A phenylalanine near the start of the target's chain offered its aromatic ring at one end of our site, a largely helical surface where leucines mingled with polar and charged side chains. The target was Vank1, from Hyposoter didymator ichnovirus, and the sequence we used may be just one domain of it.

The target read: MDDRNKYFRLMQDCALKHLFHGDEESEDTILHELARIGAFKEILRLAETSPGGFKDIVRTQNAQGELCTHLAAKVHSGRHAENLMKVLEEIGVDLNWQDGCAGNTVLHTTVCFQNYKLAAWLCRQPNVNVNARNYAGLTAYQMACKNGDKRLQEIFRKAGADCEKPDTSSEESDG

Our starting design, a minibinder of 78 residues, read: SMTLEEKKEEVIKEIKDVKALFKKIKNDDIRKLVLKVLVAGVGFLLTGDDKEEADEFLKEIKKLKKKFLEAVKEDEKQ

The predicted pose of the binder on its target:
């Protein structure tokens, strides 16, 4: 491959960052907006036109520290969310990446939004770390325990997650 | 007549204008159309090599920019 072609592609990637720098308040990139709308065809087309050039945009956080995957899991559910995760992974997203605010993976996000089908689907993905810890030191299973969400606890247990309960030294149990 | 490189710089200018309008548009259908235009513009900048194709894209994006400006005016009236 010609070195000038590599340099030209790198310059185009920088221009793409400039063109798609987030809105001043939200800091949403074009990828965040496409994920919010569920426009998976446009996401794929973007990746097709820049096969190695979007590594930075897939990792870019918005003002709330969200990656496009966290935003997708927040807004969409069920089969549609599963399909969006597949598309995002295809363009280079790592489903284990943490948001900037809470250190949550997308699996933690499913607990926050009670996205049961997506949680189960994520647990079946071989490259998803079901035991990842956020900045509070909690796995998704432990978050489900703190929330009292027995459906998520069972989903994670069936997936083989470590079933270590969160520290209860200062917590009063109510079921 | 303009070179392909000069046409691509004009496309970049138009894309920047459209992105600025996106922040102000509230209508979801128009926002979706804006995103489609931005994706198409990026695709052209990365892979386009035909002056005639550049001309058609510039013509289309300028037409759509007028539509987006009208959408911004409608939103600002409310």
């Amino acid at each position: 491959m010609d070195d000038r072609n590599k340099y030209f592609r790198l310059m185009q990637d920088c221009a793409l960052k400039h063109l798609f720098h987030g809105d001043e308040e939200s800091e949403d990139t074009i990828l965040h907006e496409l994920a919010r709308i569920g426009a998976f065809k446009e996401i794929l087309r973007l990746a097709e036109t820049s096969p190695g050039g979007f590594k930075d945009i897939v990792r870019t956080q918005n003002a709330q520290g969200e990656l496009c995957t966290h935003l997708a899991a927040k807004v969409h559910s069920g089969r549609h969310a599963e399909n969006l995760m597949k598309v995002l992974e295809e363009i280079g997203v790592d489903l284990n990446w943490q948001d900037g605010c809470a250190g949550n993976t997308v699996l933690h996000t499913t607990v926050c939004f009670q996205n049961y089908k997506l949680a189960a689907w994520l647990c079946r993905q071989p490259n998803v770390n079901v035991n990842a810890r956020n900045y509070a030191g909690l796995t998704a299973y432990q978050m489900a325990c703190k929330n009292g969400d027995k459906r998520l606890q069972e989903i994670f247990r069936k997936a083989g997650a470590d079933c270590e309960k969160p520290d209860t030294s200062s917590e009063e149990s109510d079921g | 007549s303009m070179t392909l490189e000069e046409k691509k710089e004009e496309v970049i200018k138009e894309i920047k204008d459209v992105k600025a309008l996106f922040k102000k548009i509230k209508n979801d259908d128009i926002r979706k159309l804006v995103l489609k235009v931005l994706v198409a513009g990026v695709g052209f900048l990365l892979t386009g090599d035909d002056k005639e194709e550049a001309d058609e894209f510039l013509k289309e994006i300028k037409k759509l920019k007028k539509k987006f400006l009208e959408a911004v005016k409608e939103d600002e009236k409310q």

Every structure and effect here came from a prediction model rather than an experiment, and real binding may differ. At each step, a script mutated the best design so far, which I call the reference, and the variant was compared with it.

## Step 1: position 46

After tyrosine went in place of the binder's Leu46, the binder was predicted to bind tighter. The model had been unable to place the starting design with confidence. Now the tyrosine, on the binder's second helix, lay against the target's Leu16, Thr49, Ser50 and Gly53. A ring tipped with a hydroxyl plausibly suited this partly polar patch better than leucine did. This variant became the reference.

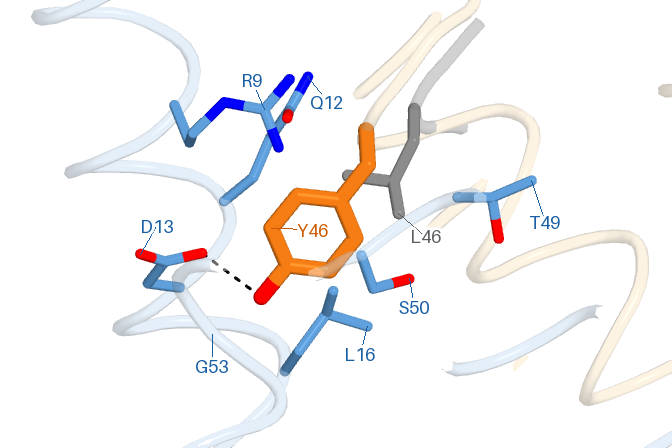
Tyrosine in place of Leu46 is shown near the target's Leu16, Thr49, Ser50 and Gly53, with the old side chain gray, the new one orange and target residues blue. Each close-up shows one of several predicted models, with close polar atoms joined by dashes; only those that persist from model to model count as bonds in the text.

## Step 2: positions 8, 16 and 39

The variant with glutamates in place of Lys8 and Lys16 and alanine in place of Val39 was predicted to bind far worse, and it had no dependable pose. In the reference, Lys8 had lacked a steady partner and Lys16 had only grazed the target's His18 and Leu19, whereas Val39 had nestled against its Leu34, Arg45 and Leu46. Shrinking that valine may have left a hollow, but the charge reversals could also have contributed. We kept the reference.

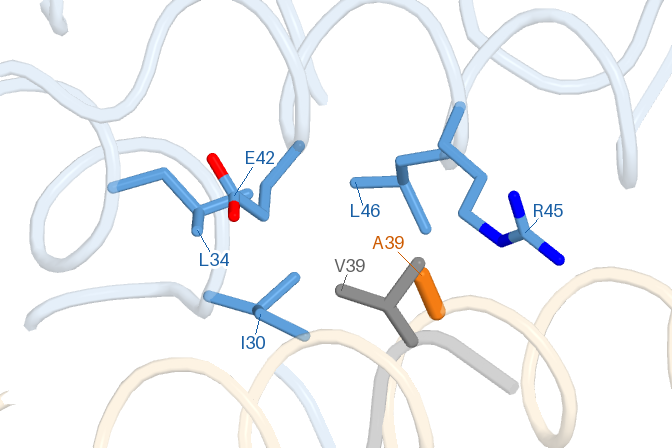
Alanine in place of Val39 is shown with the target's Leu34, Arg45 and Leu46.

## Step 3: position 35

For glutamine in place of Leu35, the model expected binding to fall sharply. The leucine, on the second helix, had rested on the target's Glu33, Leu34 and Ile37, and with glutamine the binder could no longer be placed reliably. Since this mutation came alone, it suggested that the patch needed a hydrophobic partner. An amide is costly to bury without hydrogen bonds. Leucine stayed.

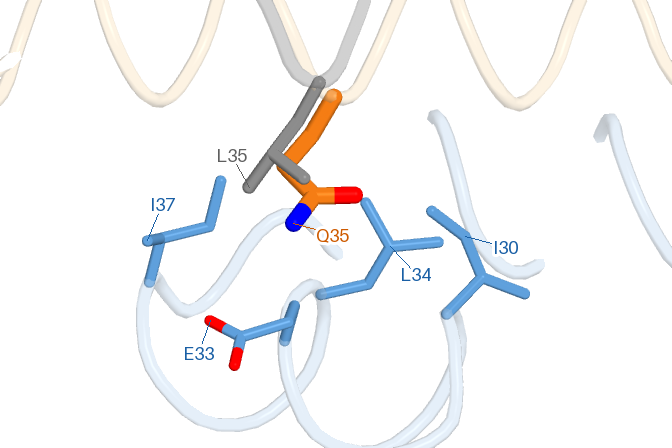
Glutamine in place of Leu35 is shown with the target's Glu33, Leu34 and Ile37.

## Step 4: position 46 again

Carrying asparagine in place of Tyr46, the binder was predicted to bind better than the reference. It gave up the ring's contacts with the target's Leu16 and Gly53, but it still touched Thr49, and it formed hydrogen bonds to that residue's backbone and to Ser50. Across leucine, tyrosine and asparagine, well-placed polar atoms seemed to matter more than bulk. We carried asparagine forward.

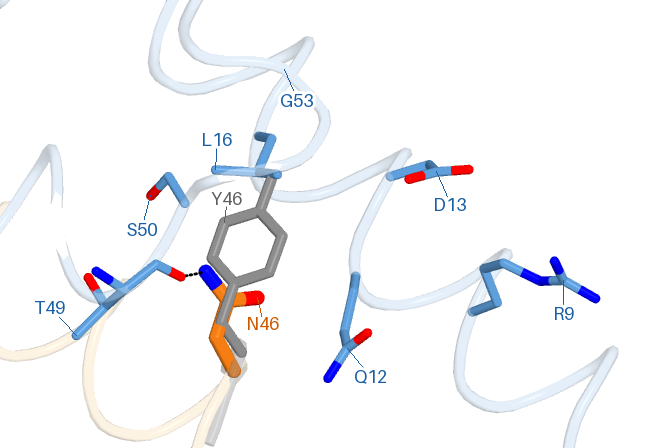
Asparagine in place of Tyr46 is shown with the target's Leu16, Thr49, Ser50 and Gly53.

## Step 5: positions 15 and 28

Against the target, leucine in place of Ile15 and asparagine in place of Asp28 made for a better binder in the prediction. Position 15, on the first helix, touched the target's Leu19 both before and after, while position 28 had no steady partner either way. The contacts therefore did not explain the gain, and neither mutation could claim it alone. Both entered the reference.

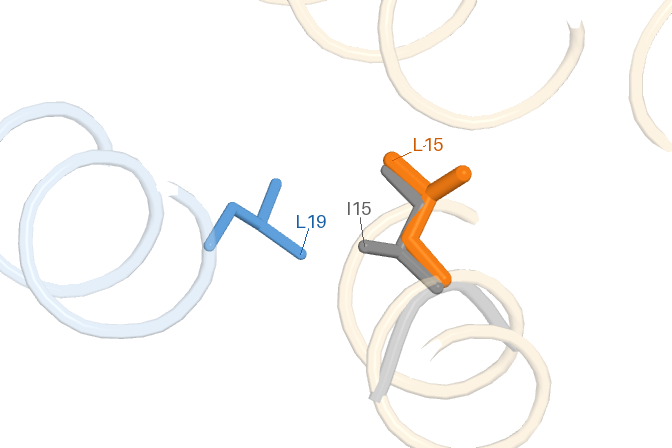
Leucine in place of Ile15 is shown beside the target's Leu19.

## Step 6: position 9

With alanine in place of Glu9, the binder was expected to bind as before. Neither side chain held a steady contact with the target, so losing this first-helix charge apparently cost little. The reference kept its glutamate.

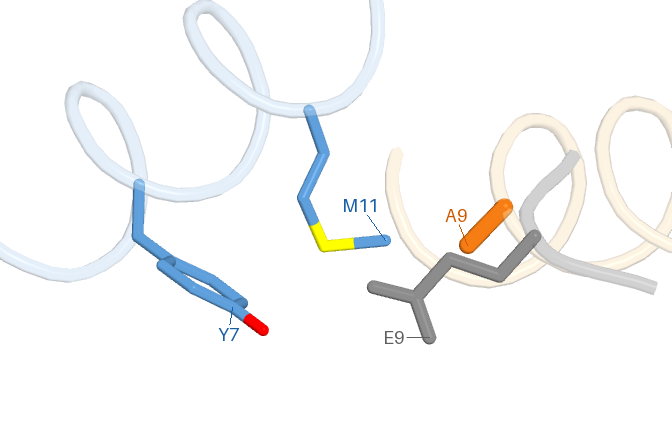
Alanine in place of Glu9 is shown with the target's Tyr7 and Met11.

## Step 7: positions 15, 40 and 45

The variant with isoleucine in place of Leu15, threonine in place of Ala40 and arginine in place of Leu45 was expected to bind far worse, and its pose became uncertain. Previously, Leu15 had touched the target's Leu19, Ala40 had lacked a steady contact, and the backbone of Leu45 had made a hydrogen bond to the target's Gln12.

Earlier references had docked with isoleucine at 15, so my suspicion fell on the other mutations. Arginine might have brought a long, charged chain into close quarters, and threonine favors a helix less than alanine does. We could not separate these effects, and kept none of the mutations.

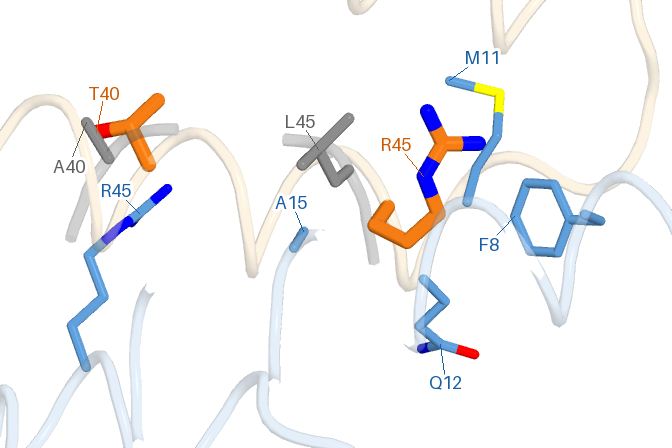
Arginine in place of Leu45 and threonine in place of Ala40 are shown with the target's Phe8, Met11, Gln12, Ala15 and Arg45.

## Step 8: position 12

For tyrosine in place of Ile12, the model expected binding to hold. The isoleucine, on the first helix, had leaned on the target's Ala15, and the tyrosine reached both Ala15 and Leu19. There seemed to be room for a ring, but the wider contact brought no clear benefit. Isoleucine remained.

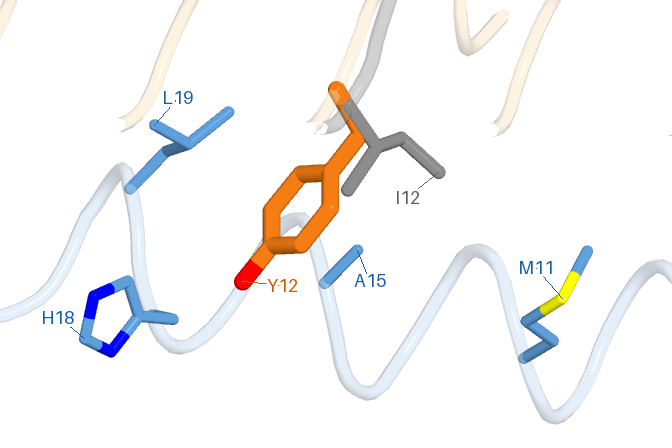
Tyrosine in place of Ile12 is shown with the target's Ala15 and Leu19.

## Step 9: positions 12, 22 and 35

Carrying alanine in place of Ile12, tyrosine in place of Phe22 and asparagine in place of Leu35, the binder was predicted to bind far worse than the reference. No trustworthy pose remained. Ile12 had met the target's Ala15, Phe22 its Glu33, and Leu35 its Glu33, Leu34 and Ile37. An amide at 35 echoed the glutamine result and may have been enough, although the other mutations were not cleared. We set the variant aside.

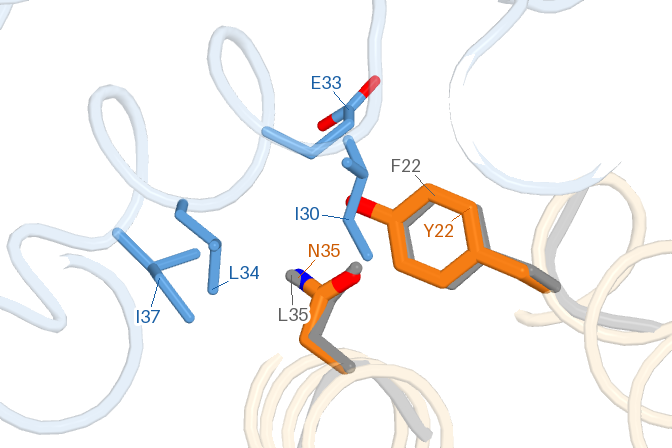
Asparagine in place of Leu35 and tyrosine in place of Phe22 are shown near the target's Glu33, Leu34 and Ile37, with the variant laid onto the earlier design's pose.

## Step 10: position 36

Against the target, asparagine in place of Lys36 made for a worse predicted binder. The lysine, on the second helix, had lain against the target's Glu42. Asparagine kept that contact and even added a hydrogen bond to it. My inference was that a long, positive side chain near the glutamate was worth more than a neutral hydrogen bond. We kept lysine.

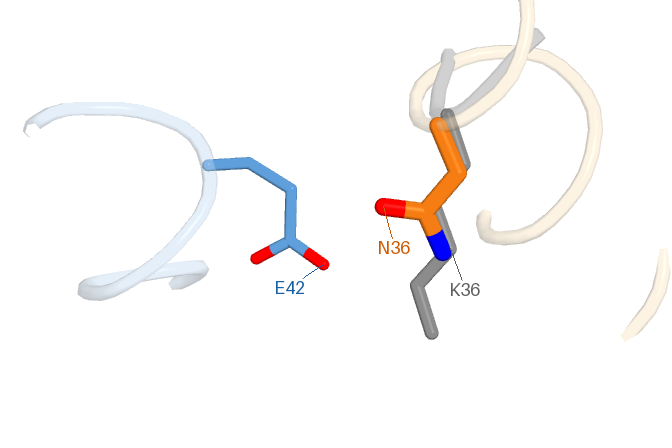
Asparagine in place of Lys36 is shown beside the target's Glu42.

## Step 11: position 9 again

After tyrosine went in place of Glu9, the binder was predicted to bind as before. The glutamate had lacked a steady partner, whereas the ring lay on the target's Phe8 and Met11, and the binder's Glu6 also came to touch Phe8. Those contacts looked chemically reasonable, yet apparently added little. The reference was unchanged.

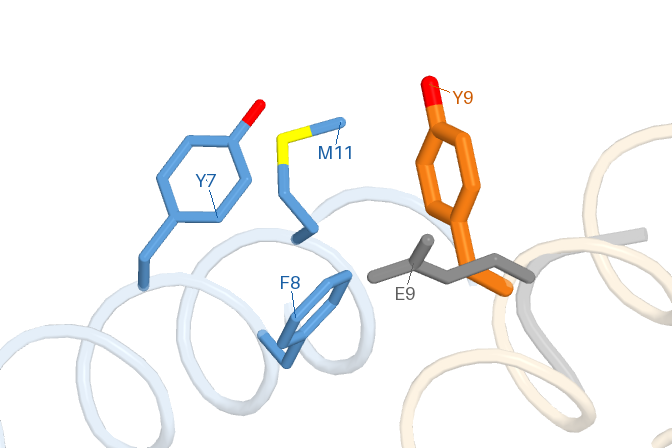
Tyrosine in place of Glu9 is shown with the target's Tyr7, Phe8 and Met11.

## Step 12: positions 5, 9 and 45

The variant with arginine in place of Glu5, tyrosine in place of Glu9 and phenylalanine in place of Leu45 was predicted to bind worse. Position 5 stayed against the target's Phe8, and the tyrosine only brushed Met11 and Gln12. Phe45 pressed on the target's Gln12 and Leu16, but the backbone hydrogen bond to Gln12 was gone. Elsewhere, the binder's Lys19 gained a hydrogen bond to the backbone of the target's Leu19.

Tyrosine alone had been neutral, which pointed toward the other mutations. Perhaps the ring at 45 displaced the backbone, or the charge reversal at 5 was unwelcome. None was carried forward.

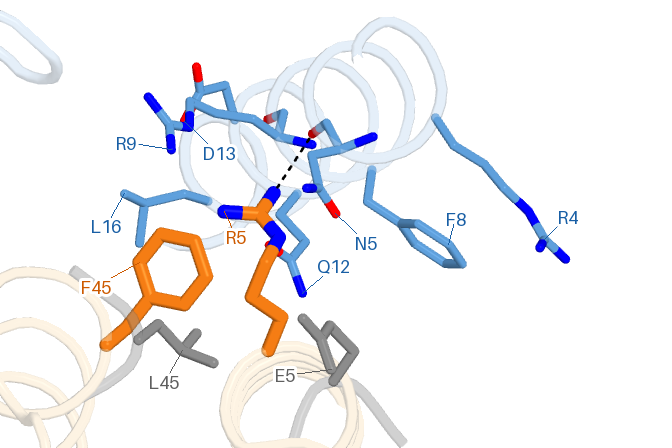
Arginine in place of Glu5 and phenylalanine in place of Leu45 are shown with the target's Phe8, Gln12 and Leu16.

## Step 13: position 16

For phenylalanine in place of Lys16, the model expected binding to rise. In the reference, this first-helix lysine had touched just the target's His18. The ring spread across Ala15, His18 and Leu19, plausibly covering nonpolar surface that a charged side chain had served poorly. Phenylalanine joined the reference.

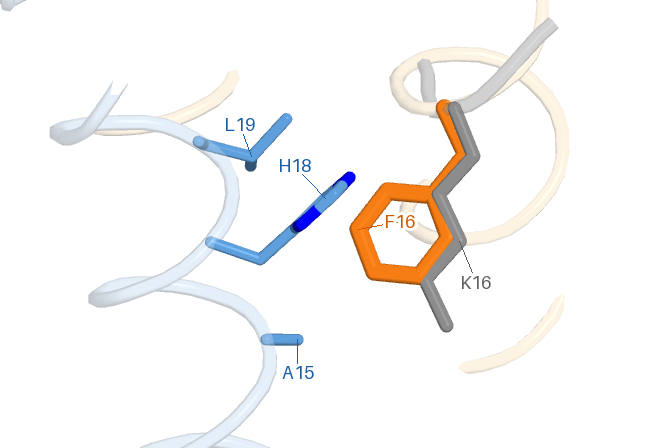
Phenylalanine in place of Lys16 is shown with the target's Ala15, His18 and Leu19.

## Step 14: positions 18, 42 and 43

Carrying isoleucines in place of Val18 and Val42 and alanine in place of Gly43, the binder was predicted to bind better than the reference. Position 18 had no steady target contact either way. Position 42 kept its hydrophobic partners, the target's Leu16, Leu19, Phe20 and Leu46, and the larger side chain may have filled that space more snugly. Alanine settled against the target's Thr49, which glycine had hardly reached, and may also have steadied the helix.

The binder's Lys19 also came to rest on the target's His18 and formed a hydrogen bond with it. No single mutation could take the credit, and we kept them all.

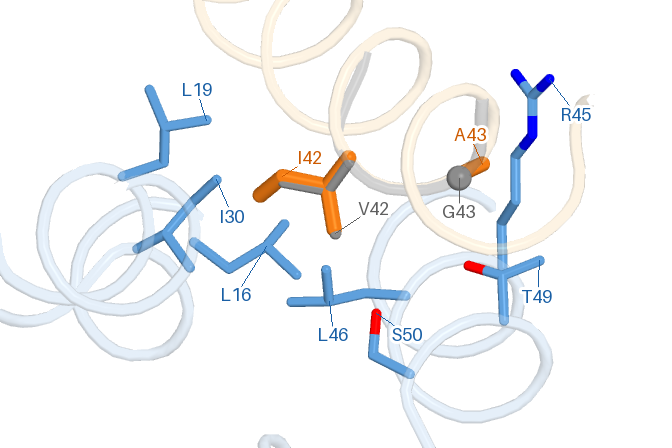
Isoleucine in place of Val42 and alanine in place of Gly43 are shown with the target's Leu16, Leu19, Leu46 and Thr49.

## Step 15: position 9 revisited

Against the target, isoleucine in place of Glu9 made for an essentially unchanged binder in the model. By now the glutamate itself touched the target's Phe8 and Met11, and isoleucine simply did the same. As with alanine and tyrosine, this position seemed indifferent to the swap. Glutamate stayed.

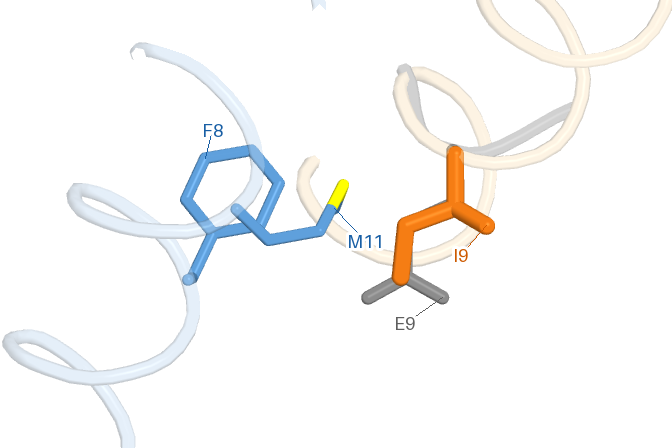
Isoleucine in place of Glu9 is shown with the target's Phe8 and Met11.

## The design we reached

The best design overall came from step 14. It differed from the start by Leu15, Phe16, Ile18, Asn28, Ile42, Ala43 and Asn46. The model placed it confidently and expected it to bind far better than the starting design.

Its sequence read: SMTLEEKKEEVIKELFDIKALFKKIKNNDIRKLVLKVLVAGIAFLNTGDDKEEADEFLKEIKKLKKKFLEAVKEDEKQ

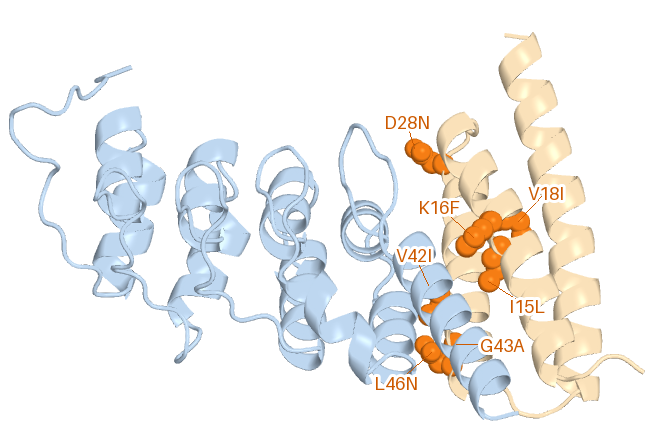
The whole final complex is shown with the target pale blue, the binder pale orange and the side chains that differ from the start as orange spheres.

So what did Vank1 want? The predictions favored a hydrophobic middle on the binder's second helix, with Leu35 on the target's Leu34 and Ile37, Val39 on its Leu34 and Leu46, and Ile42 among its leucines and Phe20. On the first helix, they favored an aromatic ring at 16 over the target's Ala15, His18 and Leu19, supported by hydrophobic residues at 12 and 15.

Around that middle, they favored particular polar partners: asparagine at 46 for the target's Thr49 and Ser50, and lysine at 36 for its Glu42. The best design also had Lys19 bonding to the target's His18, Ala43 against its Thr49, and the backbone of Leu45 bonding to its Gln12.

They argued against an amide at 35 or in exchange for the lysine at 36. Less surely, since those mutations came in company, they argued against shrinking Val39 or putting arginine or phenylalanine at 45. And near the target's Phe8, where we began, they gave little reward for extra hydrophobic contact from position 9.